Redesigning a minibinder against ferredoxin-4

The starting design is a largely helical minibinder of 64 residues, and it has no reliably predicted way of sitting on its target, bacterial ferredoxin-4. All structures and binding outcomes described here are computed, and none comes from an assay.

The target sequence is: MAKAQLTFEDIDVTVTVPAGSRVIEISDKVNSGIIYGCREGDCGTCMMRVVSGWQNLSEPSVLEDRILREHFAGRHFRLACQAQVLGGEVVVRPS

The starting binder sequence is: GPQERKYPPMLRRLRLLAEHYREKMPGLSPNQIIEKIMVYPADLYDSPEVLRFFRRFLKEYLGV

This is the structural model for those sequences.
Amino acid sequence: MAKAQLTFEDIDVTVTVPAGSRVIEISDKVNSGIIYGCREGDCGTCMMRVVSGWQNLSEPSVLEDRILREHFAGRHFRLACQAQVLGGEVVVRPS
Amino acid sequence: GPQERKYPPMLRRLRLLAEHYREKMPGLSPNQIIEKIMVYPADLYDSPEVLRFFRRFLKEYLGV
């Protein structure tokens, strides 16, 4: 019932999705520019920049935090295969 | 060099991105693939030295 908006800035697409939706599933449906490798949070290929709305994403796990640190990614980056949109508005792009 | 050892996860990521473009866009030349890929690390890193190293790695990986 609760809804969220997810925007893929690189293709200029905004999708209204159920709260809790995983970014990877929406990205696949809209053919966003985010590229996936393992889809398990191990490789970092799906790294994306969160342009706005980072507070509306699920918290990264310890594993995701480690992968981000290994790529020297700052606080504005997440793995699309791990992130869920919890509500509100989120804007992302490939990184 | 020391830069290669410092960034093994990112080098793995660069290889995976190169394989993606080779598979999904087989009409791209190696240089076109490199230019598409270099958008990603340029967003993450603001060191021209690191970015030149990544570009050199991709050239060697793709044979240009």

Each step makes one or more replacements in the parent sequence, meaning the best design so far, and only a variant predicted to bind better becomes the new parent. Replacements are always in the binder.

Step 1 makes R13S/L16V in the second helix, exchanging a long, positively charged side chain for a small polar one and shortening a leucine. With the parent's position unsettled, neither original residue has an identifiable partner. Taking the parent sequence as the baseline, the pair lowers predicted affinity for the target and is dropped. The variant cannot be placed with confidence either. Serine and valine both favor helices less than the residues they replace, which may contribute.

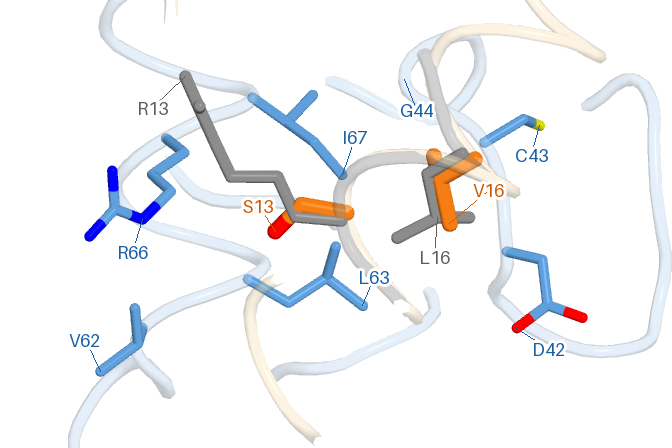
R13S/L16V with the binders superimposed, showing old side chains in gray, new ones in orange and target residues, including C43, G44, L63 and I67, in blue. These views use one predicted model apiece and draw its polar contacts as dashes; only those that persist from model to model count as bonds in the text.

Step 2 pairs the same serine with the removal of an aromatic ring from the loop before that helix, giving Y7G/R13S. What Y7 touches in the parent is also unknown. With these replacements, predicted binding weakens. No dependable arrangement emerges, so contacts cannot explain the loss.

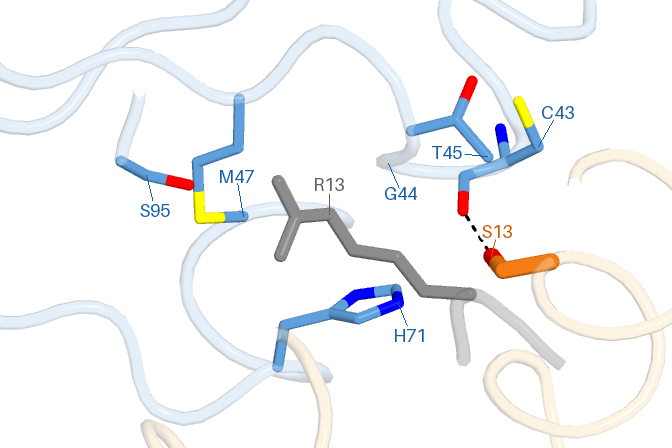
R13S shown with target residues C43, G44, T45, M47, H71 and S95.

Step 3 changes that loop position alone with Y7I, trading the tyrosine for a branched aliphatic side chain. Under Y7I, modelled binding to the target is worse. The binder's location stays uncertain, but this single replacement suggests that hydrophobic character alone does not stand in for tyrosine here.

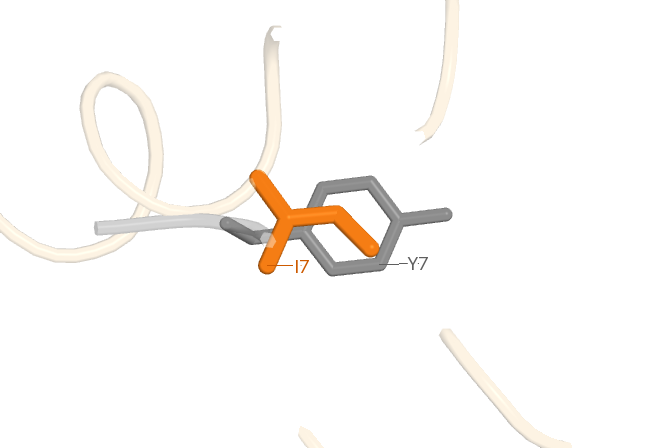
Y7I with the binders superimposed and no target residue near enough to be drawn.

Step 4, R13H/D43Q, puts a shorter, mostly neutral histidine in the second helix and removes a negative charge from the third. Neither original charge has an assigned partner. Relative to the parent sequence, the pair lowers computed affinity. The complex remains ill defined, and the cost cannot be divided between the two positions.

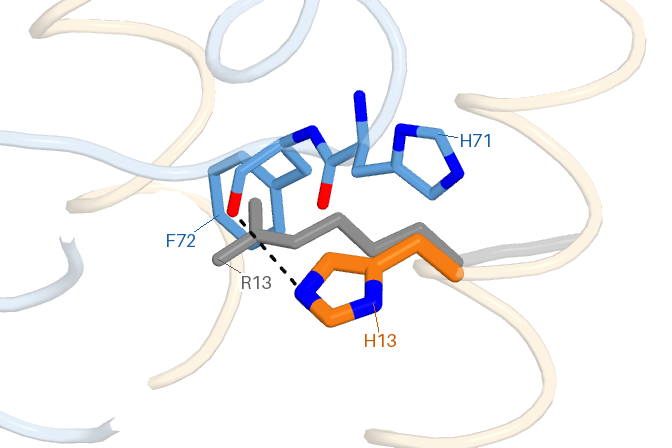
R13H with the binders superimposed, alongside target residues H71 and F72.

Step 5 alters neighbors in the third helix, both without established contacts. D43T/L44F replaces the acid with threonine and the leucine with a larger aromatic residue. With this pair, binding is predicted to weaken. Lost charge and added bulk are both possible causes, but there is no trustworthy interface on which to judge them.

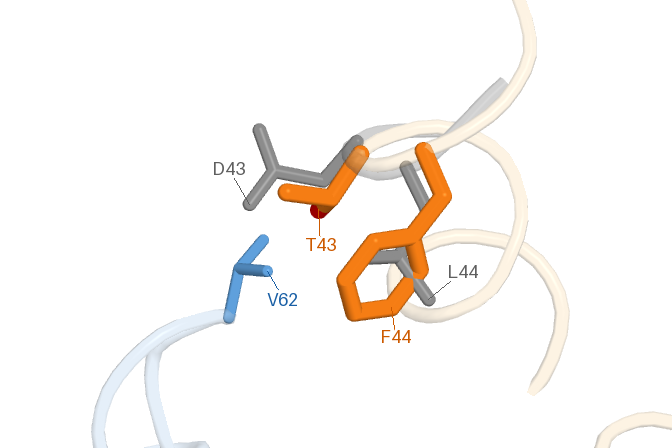
D43T/L44F with the binders superimposed, alongside target residue V62.

Step 6 makes K6Y/L44I, putting tyrosine in the first helix and moving the branch of side chain 44 closer to the backbone. The parent offers no contacts for comparison. Under these replacements, predicted binding is essentially unaffected, so they are not kept. The variant does, however, take up a definite position: binder I44 rests against target M47, F72 and F77, while binder Y6 only grazes F72. Methionine and phenylalanine offer a nonpolar surface that plausibly suits isoleucine.

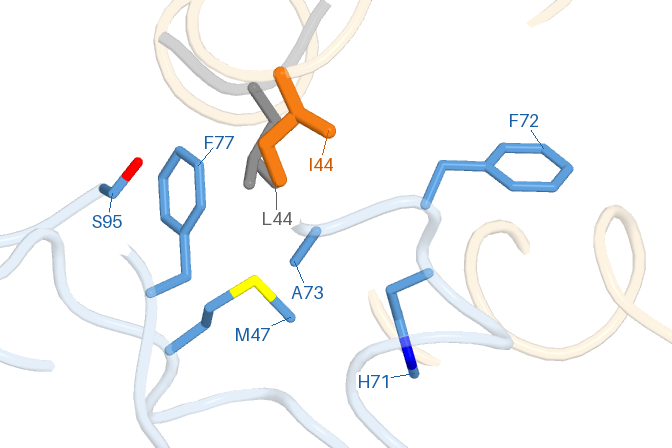
L44I shown with target residues including M47, F72 and F77.

Step 7, R12M/R13L/L44R, makes adjacent arginines in the second helix hydrophobic and puts a charge at position 44. The parent is still the starting design, with its contacts undetermined. Against that baseline, the combination lowers expected affinity. The variant finds no clear seat on the target. Arginine would be a poor match for the nonpolar surface seen in step 6, though either of the other replacements could be responsible.

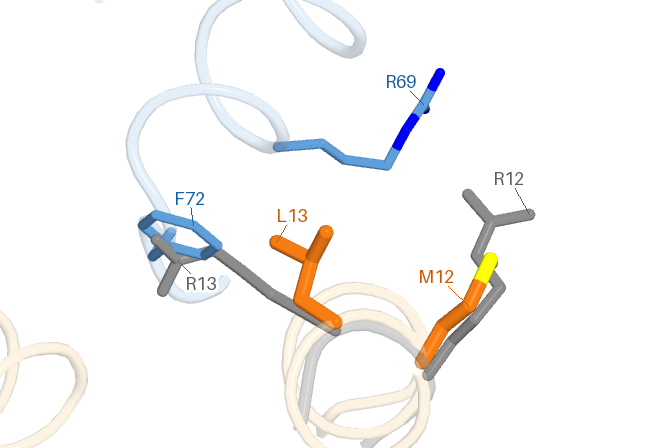
R12M/R13L with the binders superimposed, alongside target residues R69 and F72.

Step 8 makes Y40L/L44F, in effect moving an aromatic ring one turn along the third helix, between positions with no defined partners in the parent. With this exchange, modelled binding weakens, and the placement is again unreliable. Both variants carrying F44 have now fared worse, but neither tests it alone.

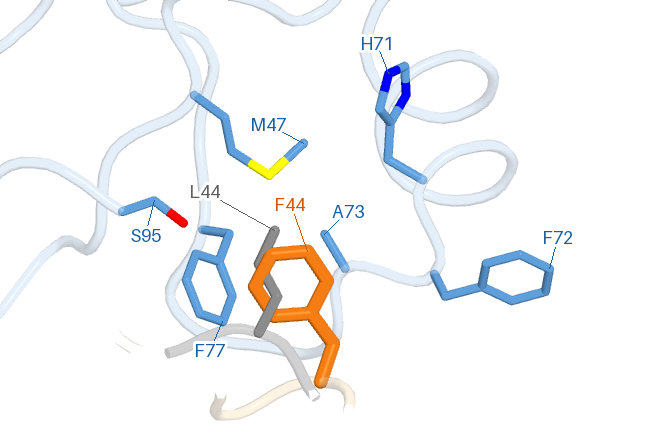
L44F shown with target residues including M47, H71, F72 and F77.

Step 9, K6A/R13L/Y40N, removes two positive charges and exchanges a tyrosine for a small amide, all at sites whose contacts are unresolved. Under this set, computed binding is worse. No credible interface appears to explain it. Every variant so far that gives up R13 has lost ground, although always in company with other replacements.

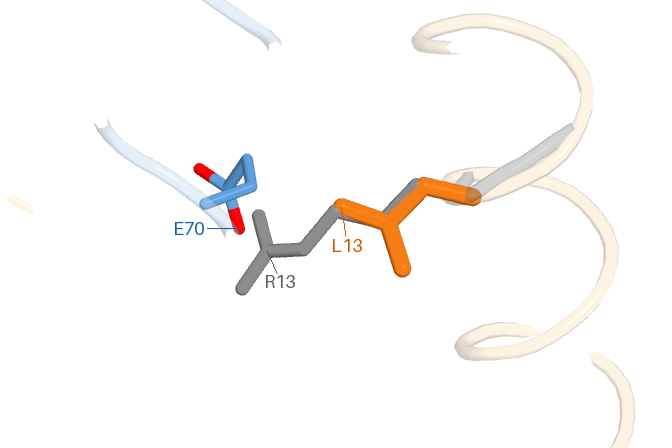
R13L with the binders superimposed, alongside target residue E70.

Step 10 places aliphatic side chains in the first and second helices through K6L/Y21I. Neither the lysine nor the tyrosine has a known partner in the parent sequence. Compared with that parent, the pair reduces predicted affinity. The binder's orientation remains in doubt, leaving the reason open.

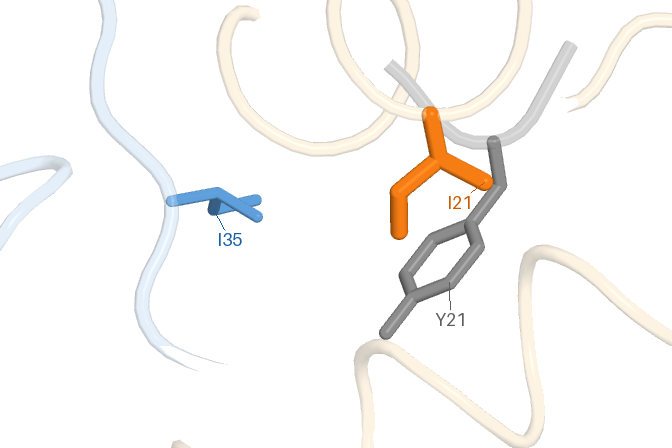
Y21I shown with target residue I35.

Step 11, P9A/L44I, exchanges a proline near the start of the second helix for alanine and revisits isoleucine at 44. Once more, the old residues have no assignable contacts. With this pair, predicted binding improves, and the variant becomes the parent sequence. It has a defined interface, in which binder A9 lies against target E70 and H71 and hydrogen bonds to H71 through its own backbone, while binder I44 meets target F77. Alanine is small and has the backbone NH that proline lacks, which may let this end of the helix settle against the target. Both variants with a clear position contain I44, but neither replacement is isolated.

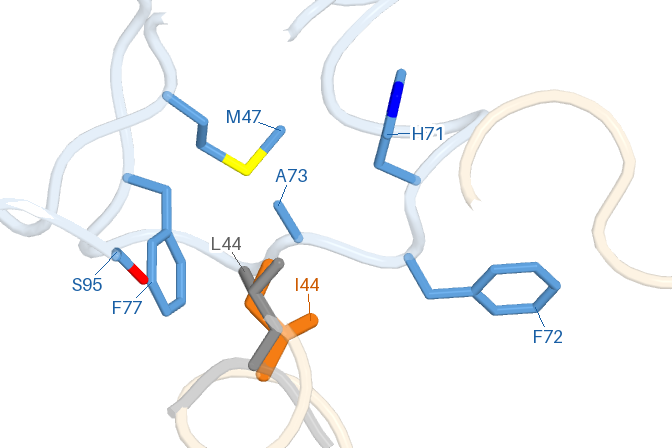
L44I shown with target residues M47, H71, F72, A73, F77 and S95.

Step 12 makes A9P/Y40P. In the parent, A9 contacts target E70 and H71, and Y40 leans on target I35, P94 and S95. Under the two prolines, modelled binding is far worse, and the variant is discarded. It can no longer be placed reliably. Proline at 40 removes a broad contact surface and may distort the third helix, while proline at 9 may disturb the approach to H71. Since P9 allows a defined complex in step 6, the reversion need not be the whole explanation.

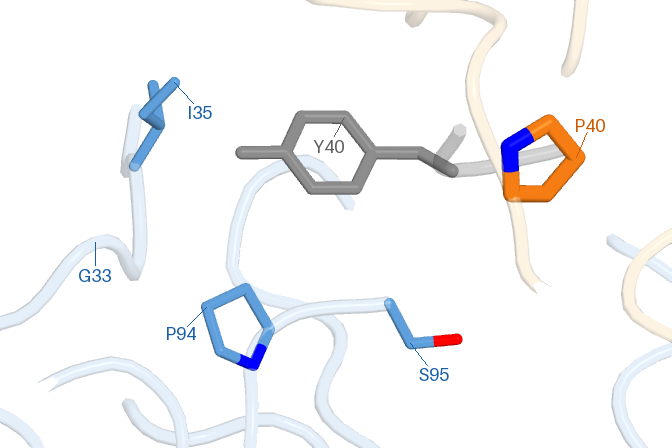
Y40P with the binders superimposed, alongside target residues G33, I35, P94 and S95.

Step 13 makes Y45T in the loop after the third helix, where the tyrosine hydrogen bonds to the backbone of target H71 and touches target F72. With the parent sequence as the baseline, Y45T lowers predicted affinity, so the tyrosine stays. Threonine makes no lasting contact with the target. It also carries a hydroxyl group, but is probably too short to reach the same partners. New contacts elsewhere, from binder R13 to target M47 and from binder I44 to target F72, apparently do not compensate.

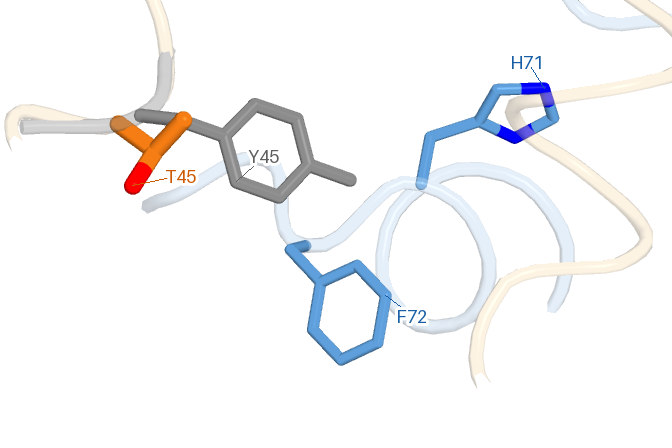
Y45T shown with target residues H71 and F72.

Step 14, Y40R, replaces the tyrosine lying against target I35, P94 and S95 with a flexible, positively charged residue. With Y40R, computed binding improves, and the replacement is carried forward. The arginine keeps contact with I35 and S95, gives up P94 and adds a hydrogen bond to the backbone of target G33. Its aliphatic stem probably does some of the ring's work while its tip reaches a backbone carbonyl. Leucine, asparagine and proline, tried here earlier in combinations, all lack that pairing of length and hydrogen bond donors.

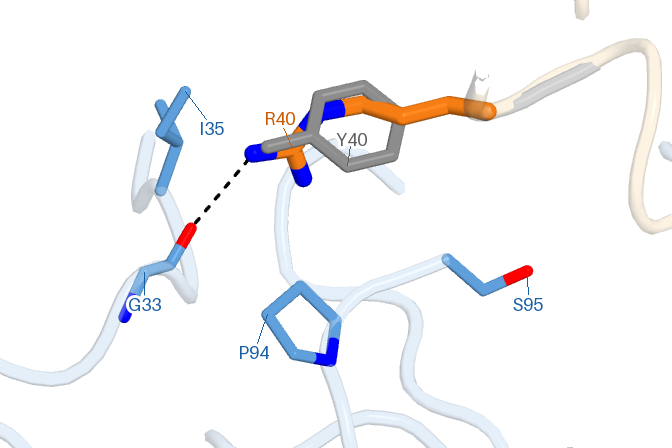
Y40R shown with target residues G33, I35, P94 and S95.

Step 15 makes M10P/D46E. Binder M10 touches target H71, whereas D46, in a binder loop, has no persistent partner. Under this pair, expected binding is about the same, and the parent sequence stands. P10 contacts both H71 and F72 of the target, E46 stays unengaged, and binder I44 gains target M47. However, the backbone of binder D43 loses its hydrogen bond to target R49, so gains and losses may roughly cancel.

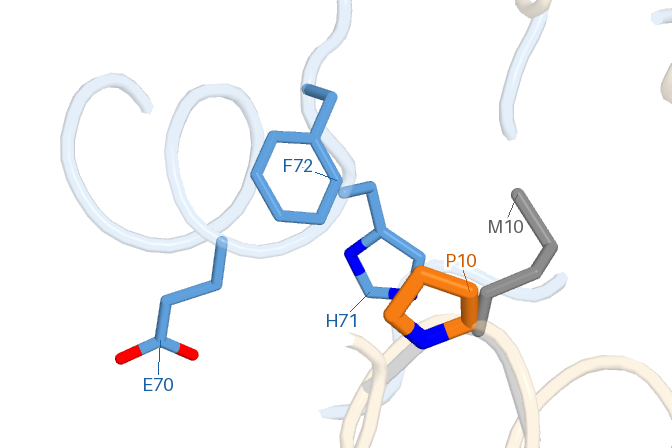
M10P shown with target residues E70, H71 and F72.

Step 16 tries the same proline in different company, as M10P/E23R/P41A. Of the old residues, only M10 has a steady target contact, with H71. Against the parent sequence, the combination greatly raises predicted affinity, and all three replacements are kept. P10 again meets target H71 and F72, binder I44 gains target M47 and S95, and this time the bond from binder D43 to target R49 survives. Proline is well tolerated in the first turn of a helix and often lies favorably against aromatic rings, yet step 15 shows that it does not guarantee a gain. Neither R23 nor A41 holds a contact with the target. They may act indirectly, through overall charge or the shape of the third helix, and the credit belongs to the set.

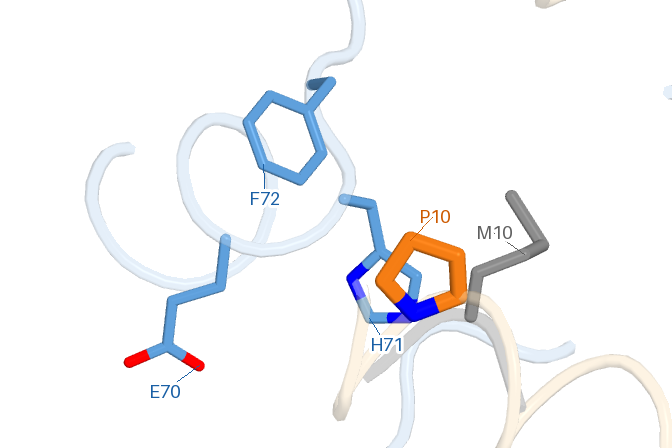
M10P shown beside target residues E70, H71 and F72.

Step 17 makes R13N. In the parent, this arginine hydrogen bonds to the backbone of target G44, T45 and S95 and lies against G44, T45 and H71. With R13N, predicted binding weakens sharply, and the variant is set aside. The binder no longer has a dependable position. Asparagine can donate hydrogen bonds, but probably lacks the reach and charge to tie these separate stretches of target backbone together. That reading also fits the earlier losses with serine, histidine and leucine here.

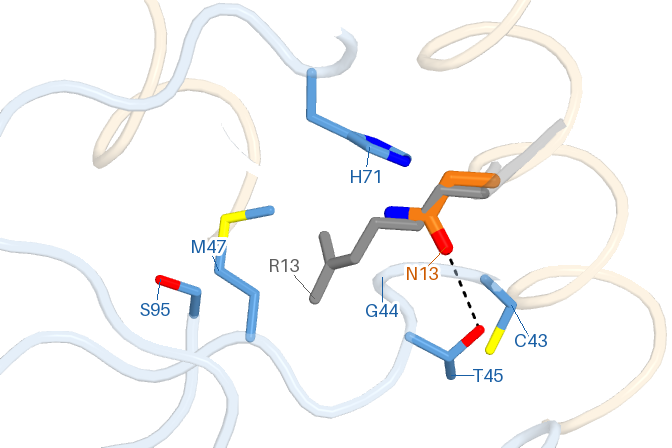
R13N shown with target residues C43, G44, T45, M47, H71 and S95.

The best design overall comes from step 16 and carries P9A/M10P/E23R/Y40R/P41A/L44I. It is predicted to bind far better than the starting design, with a confidently modelled interface.

Its sequence is: GPQERKYPAPLRRLRLLAEHYRRKMPGLSPNQIIEKIMVRAADIYDSPEVLRFFRRFLKEYLGV

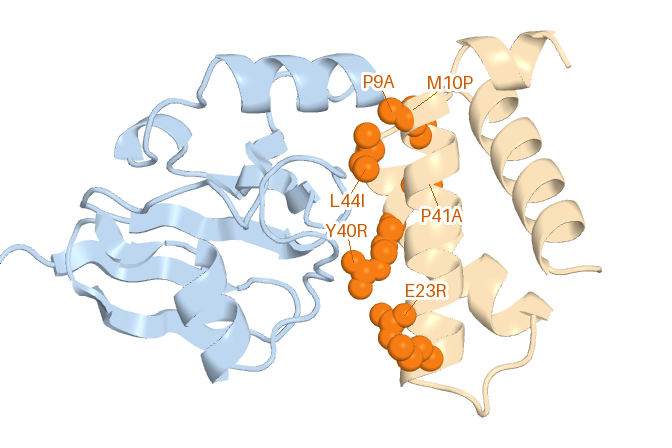
The whole final complex, with the target in pale blue, the binder in pale orange and side chains that differ from the start as orange spheres.

For this target, the predictions favor long side chains that hydrogen bond to exposed backbone. Single replacements support three of them: binder R13, reaching target G44, T45 and S95; binder R40, reaching G33 and, in the final design, S95; and binder Y45, reaching H71. An acid also appears suited to position 43, where binder D43 forms salt bridges with target R49 and R93, although it is only ever replaced in combinations.

Around these polar anchors, the predictions favor close nonpolar contact. Compact A9 and P10 on the binder cover the target stretch from E70 to F72, with binder Y7 also against F72, and binder I44 fits against target M47, F77 and S95. Along the second helix, L16 meets target C43, while L17, H20 and Y21 gather around target I35. R23 and A41 are worth retaining alongside P10, despite having no steady contacts of their own.

The predictions argue most clearly against shortening R13, and also against trading Y7 or Y45 for the smaller branched residues tried. With less certainty, because the replacements come in groups, they disfavor removing the charge at 43, placing proline, leucine or asparagine at 40, and putting phenylalanine or arginine at 44.